Designing a nanobody against a SUI1 domain-containing protein

Our target is a SUI1 domain-containing protein from Planctomycetota: MAGLFDGTPLERPVTCSHCNEPVDACACPRDASGEVLLAKDQPVRIRVEKRKKGKHVTVISGIDPVASDLATILKKLKSACAAGGTISDGAIEIQGDHADRVQKELDGLGFRSRIVR

Our starting nanobody, numbered sequentially and not by an antibody scheme, is this: QVQLQESGGGLVQPGGSLRLSCAASGRTFSYFRGGWFRQAPGKGREFVASINSNGDTTDYTDSVKGRFTISRDNAKNTMYLQMNNLKPEDTATYYCARLFRDPFDPGRLVADHWGQGTQVTVSS

The two are predicted to dock like this:
């Protein structure tokens, strides 16, 4: 539309610096503040925790719940590990000691995860 | 996009009760720990209570144990604080928060969203 007050040109859509599409057509994942947050830039950590009765749980933290779909990732990890799991306190929990398999699956999804003690 | 909105505050006499509600927008609130905090005039915001994602683990600051009960209804995307036997010292603005595990220190919880607060006044 024409500029209203000082001859300023029509406002153009803001473009995404990561994909060069207009922001309203952009498919890049974004955090809650609206900034692009790629899977490779999320601080994902994988820990194996010992729980009651000596059982182990693999805990995946640092996945942003706005930029990434935790429920979809949970389903994939449960299937790949043939194990139960849930989302608890912003983290994914997979029953058993599956740190290496989980890291492999997250790599395939574009995450750069770190196994920690 | 996540928004948290508290309700249920008000003026109450000592020994009275109030029930605070925290309504969350978005369907992912059930993935997170919920927390209640409070801030009295001239003081910092202090922890009151928290409840894990599925509601089976709760924690309370000592001064409210036995009097306050945190709960949640994930189907309604809502968290509650039942406050019984209220005391003038409980007078504060109460805030709900969404909490998650710090990926760098899993024993630490981080708040990433806060409500705007609801006033609770207990007058002697």
């Amino acid at each position: 539309m024409a500029g209203l007050f000082d001859g300023t040109p029509l406002e153009r859509p803001v473009t995404c610096s990561h994909c060069n599409e207009p922001v309203d057509a952009c498919a890049c994942p974004r955090d809650a503040s609206g900034e692009v947050l790629l899977a490779k830039d999320q601080p994902v950590r994988i820990r194996v925790e010992k729980r009651k009765k000596g059982k182990h749980v693999t805990v995946i933290s640092g996945i942003d719940p706005v930029a990434s779909d935790l429920a979809t990732i949970l389903k994939k990890l449960k299937s790949a590990c043939a194990a139960g799991g849930t989302i608890s306190d912003g983290a994914i929990e997979i029953q058993g000691d599956h740190a290496d398999r989980v890291q492999k699956e997250l790599d395939g999804l574009g995450f750069r995860s770190r196994i920690v003690r | 996009q996540v928004q948290l909105q508290e309700s249920g505050g008000g003026l109450v006499q000592p020994g009275g009760s109030l029930r605070l509600s925290c309504a969350a927008s978005g369907r992912t609130f059930s993935y997170f720990r919920g927390g209640w905090f409070r801030q009295a005039p001239g003081k910092g915001r202090e922890f009151v209570a928290s409840i894990n994602s599925n509601g089976d683990t709760t924690d309370y600051t000592d001064s409210v144990k036995g009097r306050f009960t945190i709960s949640r209804d994930n189907a309604k995307n809502t968290m509650y604080l039942q406050m019984n036997n209220l005391k003038p010292e409980d007078t504060a603005t109460y805030y709900c928060a969404r909490l998650f595990r710090d990926p760098f220190d899993p024993g630490r919880l981080v708040a990433d969203h806060w409500g705007q607060g609801t006033q609770v006044t207990v007058s002697s």

Every structure and binding effect I describe is a computational prediction, not a measurement.

We begin with Y31D+D105G, and the call is that predicted binding is far down from the starting design, our baseline. In the binder's CDR1, Tyr31 rests against target Leu70 and Ile87, while Asp105 in CDR3 just grazes target Arg47. Aspartate puts a charge by a greasy patch, and glycine may loosen the loop. The candidate cannot be placed reliably on the target, so either could be at fault, and we keep neither.

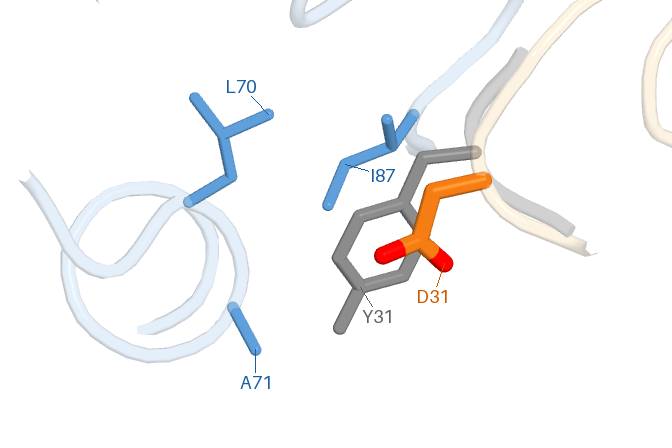
Y31D laid onto the baseline pose, with the old side chain gray, the new one orange, and target Leu70, Ala71 and Ile87 blue. In every panel, a dashed line is a polar contact in that particular model; the text goes by what most predictions agree on, which may be fewer bonds.

If the binder is given R33S+F100W+R101K, it will likely bind far worse. In the baseline, binder Arg33 forms a salt bridge with target Asp89, and binder Arg101 with target Glu49. Serine gives up the charge, lysine keeps it with less reach, and tryptophan adds bulk where Phe100 skims target Asp89 and Gly90. No trustworthy complex emerges to separate these effects, and the baseline stays.

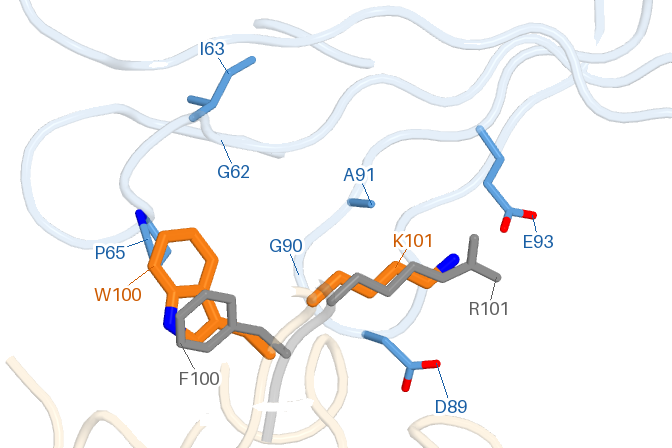
R101K and F100W, with target residues including Pro65, Asp89, Gly90 and Glu93.

The binder bearing F100R+L109Y is predicted to stick far better than the baseline. Both mutations are in CDR3. Leu109 has no lasting contact, whereas Tyr109 lies against target Asp89. Arg100 keeps the light touch on target Asp89 and Gly90 and extends it to Gly62, Ile63 and Pro65, though binder Tyr31 loses target Leu70. Polar side chains plausibly suit this acidic loop better than purely hydrophobic ones, but we cannot divide the credit. Both go into the baseline.

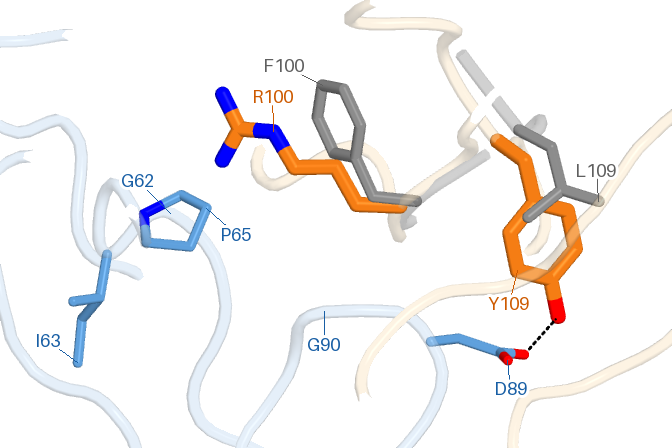
F100R and L109Y, with target Gly62, Ile63, Pro65, Asp89 and Gly90.

Predicted affinity for the P103Q+Y109V candidate goes down sharply. Binder Pro103, in CDR3, sits against target Ser61 and Gly62, and its backbone hydrogen-bonds to target Arg47. Glutamine may relax a turn that proline holds, and valine is probably too short to replace tyrosine against target Asp89. With no dependable model of the complex, these remain inferences. We drop both.

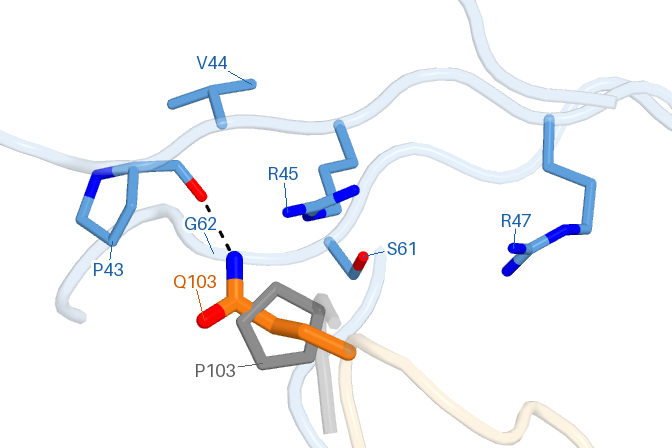
P103Q, with target residues including Arg45, Arg47, Ser61 and Gly62.

Now we examine R33K+S53R. Computed binding is greatly diminished by it. Binder Ser53, in CDR2, nestles against target Ser88 and hydrogen-bonds to both the backbone and side chain of Asp89. Arginine probably cannot fit so close a site, and lysine at 33 may alter the salt bridge to Asp89. The candidate finds no convincing placement, and the baseline stands.

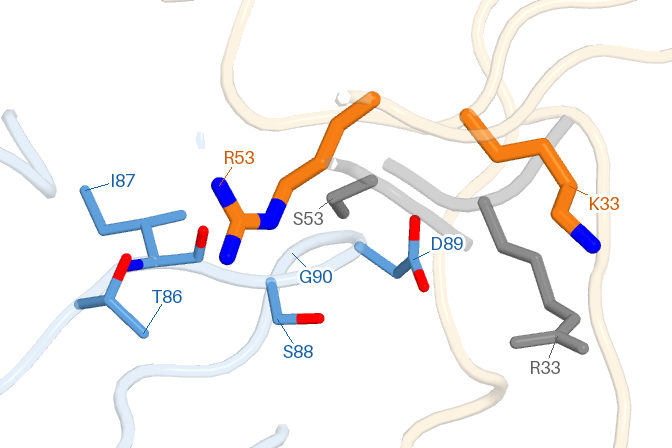
S53R and R33K, with the target stretch from Thr86 to Gly90.

Here is the call for N52Y+P103T: predicted binding is far down. Binder Asn52, in CDR2, only brushes target Asp89, and a tyrosine ring could crowd that spot. Threonine removes the proline ring lying against target Ser61 and Gly62. The new contacts are too uncertain to read, and neither mutation is kept.

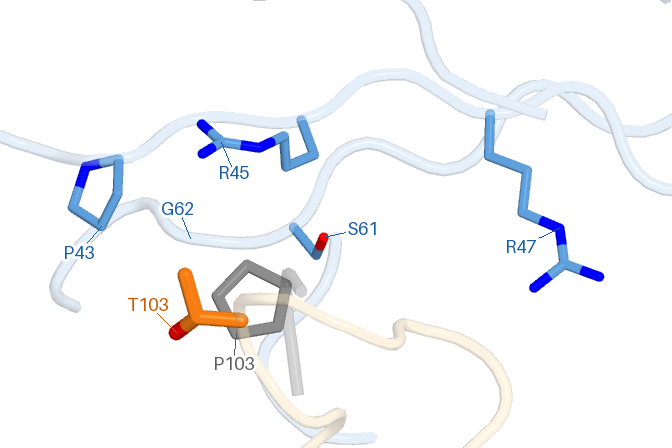
P103T, with target Pro43, Arg45, Arg47, Ser61 and Gly62.

Given N52S+V110I, the binder will likely bind the target better. Ser52 brushes target Asp89 just as asparagine does, and CDR3 position 110 has no steady contact with either side chain. Elsewhere, binder Pro103 gains packing against target Arg45. A smaller residue at 52 might let the loops settle, but the contacts at the mutated sites do not explain the gain. We carry both forward.

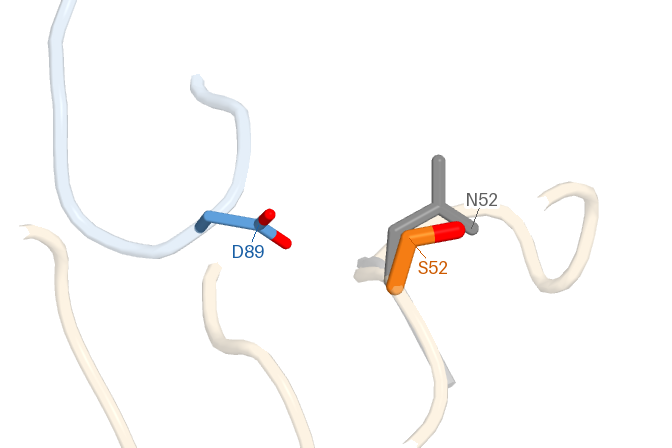
N52S, with target Asp89.

With L99I+P103D+D105R, the binder is expected to stick far worse than the baseline. All are in CDR3. Aspartate might seem a natural partner for target Arg45 and Arg47, but it costs the proline that fits against Arg45, Ser61 and Gly62. Arginine at 105 could repel target Arg47, and isoleucine changes the branching where Leu99 grazes target Asp89. No reliable structure tests these ideas, and we set the candidate aside.

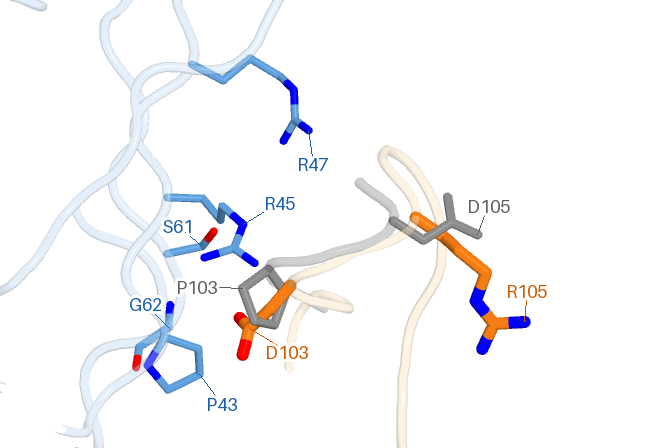
P103D and D105R, with target Pro43, Arg45, Arg47, Ser61 and Gly62.

Predicted affinity for the Y31D+R33A+D56G candidate goes up. Binder Asp31 keeps tyrosine's packing against target Ile87 and its backbone hydrogen bonds with Asp89 and Gly90. Ala33 still touches target Asp89, though the salt bridge is gone, and position 56 in CDR2 makes no lasting contact before or after. So neither the ring at 31 nor that salt bridge is essential here, although the contacts do not say why the prediction improves. The earlier loss with Y31D may reflect D105G or the different baseline. All three mutations join the baseline.

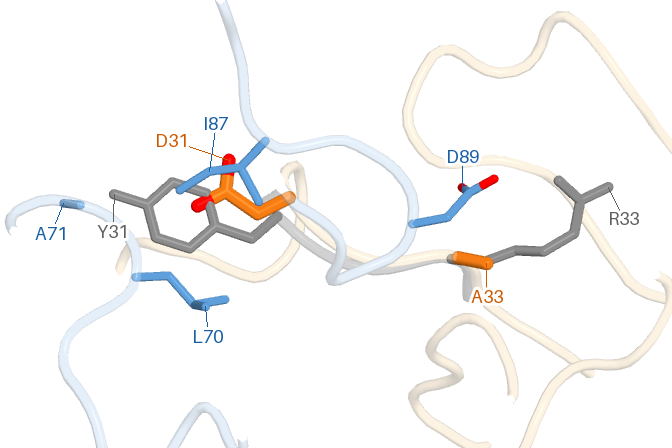
Y31D and R33A, with target Leu70, Ala71, Ile87 and Asp89.

Next we examine S52K+P103Q, and modelled binding is much diminished. Gln103 keeps proline's contacts and adds a hydrogen bond to the backbone of target Pro43. Lys52 presses on target Asp89, and binder Ser53 gains a hydrogen bond to target Ser88. But binder Arg100, which by now rests against target Pro65 and Gly90, loses that packing. Perhaps the seating of CDR3 matters more than added contacts. We keep the baseline.

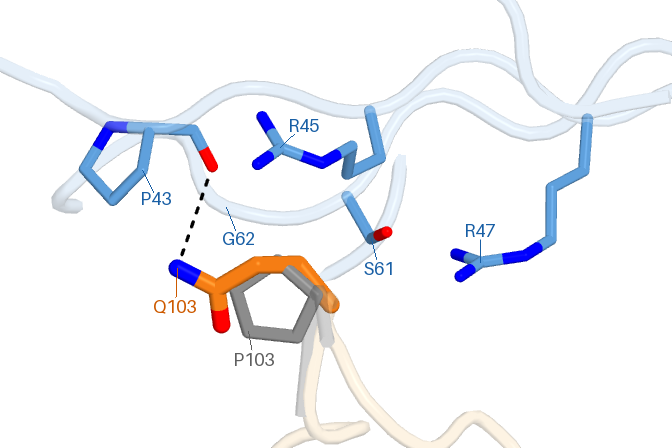
P103Q, with target Pro43, Arg45, Arg47, Ser61 and Gly62.

For F32L+A33S, the call is that predicted binding is far down. In CDR1, Phe32 covers target Pro65 and Gly90, surfaces that suit a flat ring, and leucine probably covers them less well. Serine adds a hydroxyl where Ala33 meets target Asp89. The candidate has no credible bound arrangement, so I cannot assign the blame, and both are discarded.

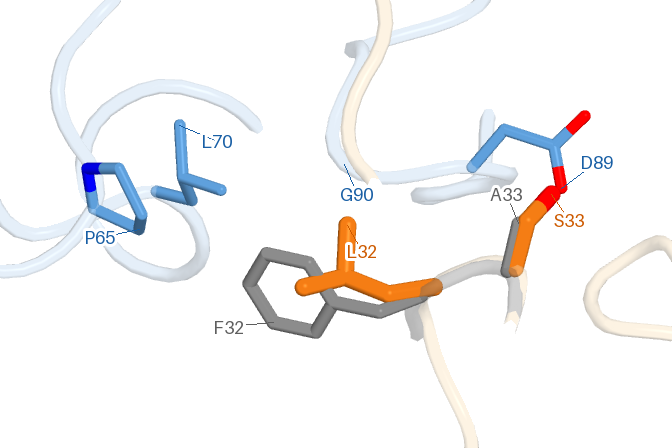
F32L and A33S laid onto the baseline pose, with target Pro65, Leu70, Asp89 and Gly90.

If we give the binder F32L+S52T+P103N, it will likely bind far worse. Leu32 holds target Pro65 but loses Gly90, binder Asp31 loses its backbone bond with target Asp89, and binder Arg100 loses its packing against Pro65 and Gly90. There are gains too: Thr52 leans on Asp89, Asn103 adds hydrogen bonds to target Pro43 and Ser61, and binder Val2 and Thr28 reach target Ala32 and Pro65, respectively. Apparently these cannot repay the losses around Gly90. The baseline is unchanged.

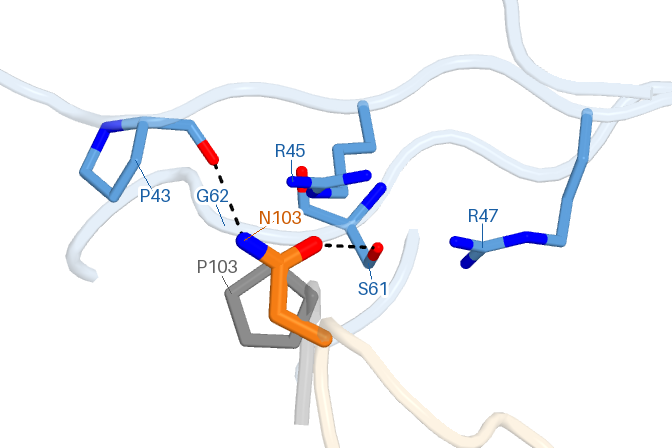
P103N, with target Pro43, Arg45, Arg47, Ser61 and Gly62.

The binder bearing F32Y+S53W+R101N is predicted to stick much worse than the baseline. Asparagine cannot make Arg101's salt bridge to target Glu49. Tryptophan replaces the small serine bonded to target Asp89, and tyrosine adds a hydroxyl to the ring lying on target Pro65. Any of these could hurt, and the model leaves the complex unresolved. None goes forward.

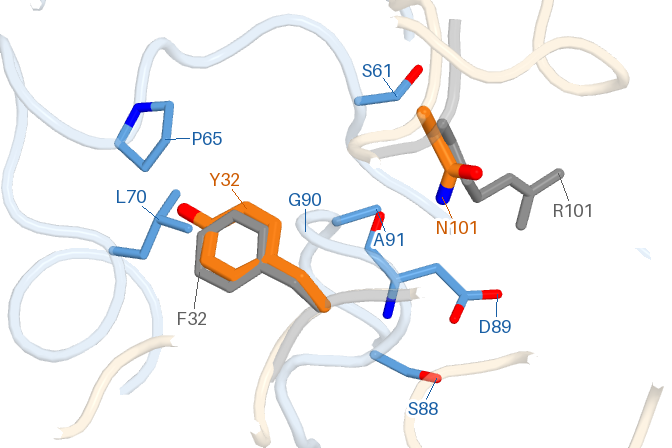
R101N and F32Y laid onto the baseline pose, with target residues including Ser61, Pro65, Asp89 and Gly90.

Predicted affinity for A33Y+L99R falls steeply. Binder Ala33 sits against target Asp89, and binder Leu99 is just within reach of it. Arginine could in principle pair with that aspartate, but two larger side chains may overfill the space around it. We have no firm structure to confirm this, and we stay with the baseline.

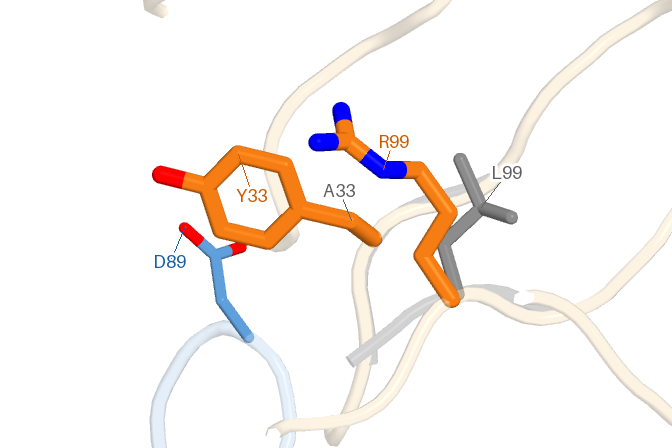
A33Y and L99R laid onto the baseline pose, with target Asp89.

Here we examine P106Y+Y109E. Expected binding is strongly reduced by it. In the baseline, binder Tyr109 both touches and hydrogen-bonds to target Asp89, so glutamate would bring like charges together. Binder Pro106 lies against target Arg47 and may also stiffen CDR3 in a way tyrosine cannot. The candidate's placement is uncertain, and we keep neither mutation.

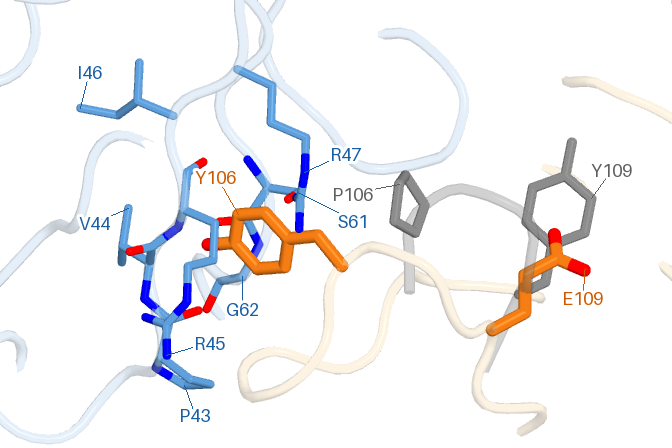
Y109E and P106Y laid onto the baseline pose, with target Pro43 through Arg47, Ser61 and Gly62.

Here is the call for L99H+F104Y: computed binding is far down. In CDR3, Phe104 rests on target Pro43 and Arg45, while Leu99 skims target Asp89. Both mutations put polar groups on hydrophobic side chains, which can be costly if they are buried without partners. No reliable complex shows whether that happens, and the baseline holds.

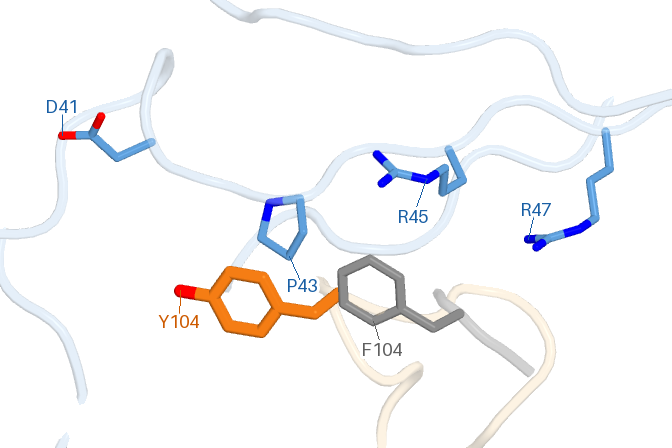
F104Y laid onto the baseline pose, with target Asp41, Pro43, Arg45 and Arg47.

Our best design therefore carries Y31D+R33A+N52S+D56G+F100R+L109Y+V110I and is predicted to bind far better than the start, with a confidently modelled interface. Its sequence is: QVQLQESGGGLVQPGGSLRLSCAASGRTFSDFAGGWFRQAPGKGREFVASISSNGGTTDYTDSVKGRFTISRDNAKNTMYLQMNNLKPEDTATYYCARLRRDPFDPGRYIADHWGQGTQVTVSS

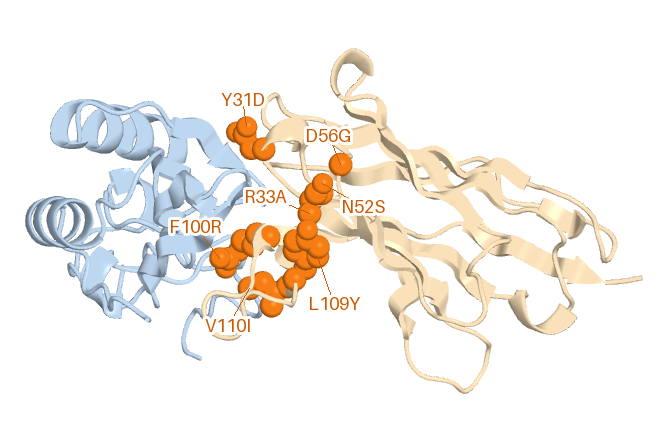
The whole final complex, with the target pale blue, the binder pale orange and the side chains that differ from the start as orange spheres.

So what does this target want? The predictions favor a binder that surrounds the target loop at Asp89 and Gly90. Binder positions 31 and 101 hold it through backbone hydrogen bonds, Ser53 and Tyr109 offer hydroxyls to Asp89, and small residues at 33 and 52 appear to leave it room. The ring of Phe32 and the long side chain of Arg100 cover target Pro65 and Gly90, while Arg101 supplies a positive charge for target Glu49. Along the target's strands, the favored CDR3 residues are nonpolar rings: Pro103 against Arg45 and Ser61, Phe104 against Arg45 and nearby Pro43, and Pro106 against Arg47.

The predictions disfavor candidates with bulk at binder positions 52 or 53, an acid at 109, or replacements for Phe32, Leu99, Arg101 or Pro103, even when new hydrogen bonds appear. Because every mutation comes with others, take these as preferences inferred from combinations.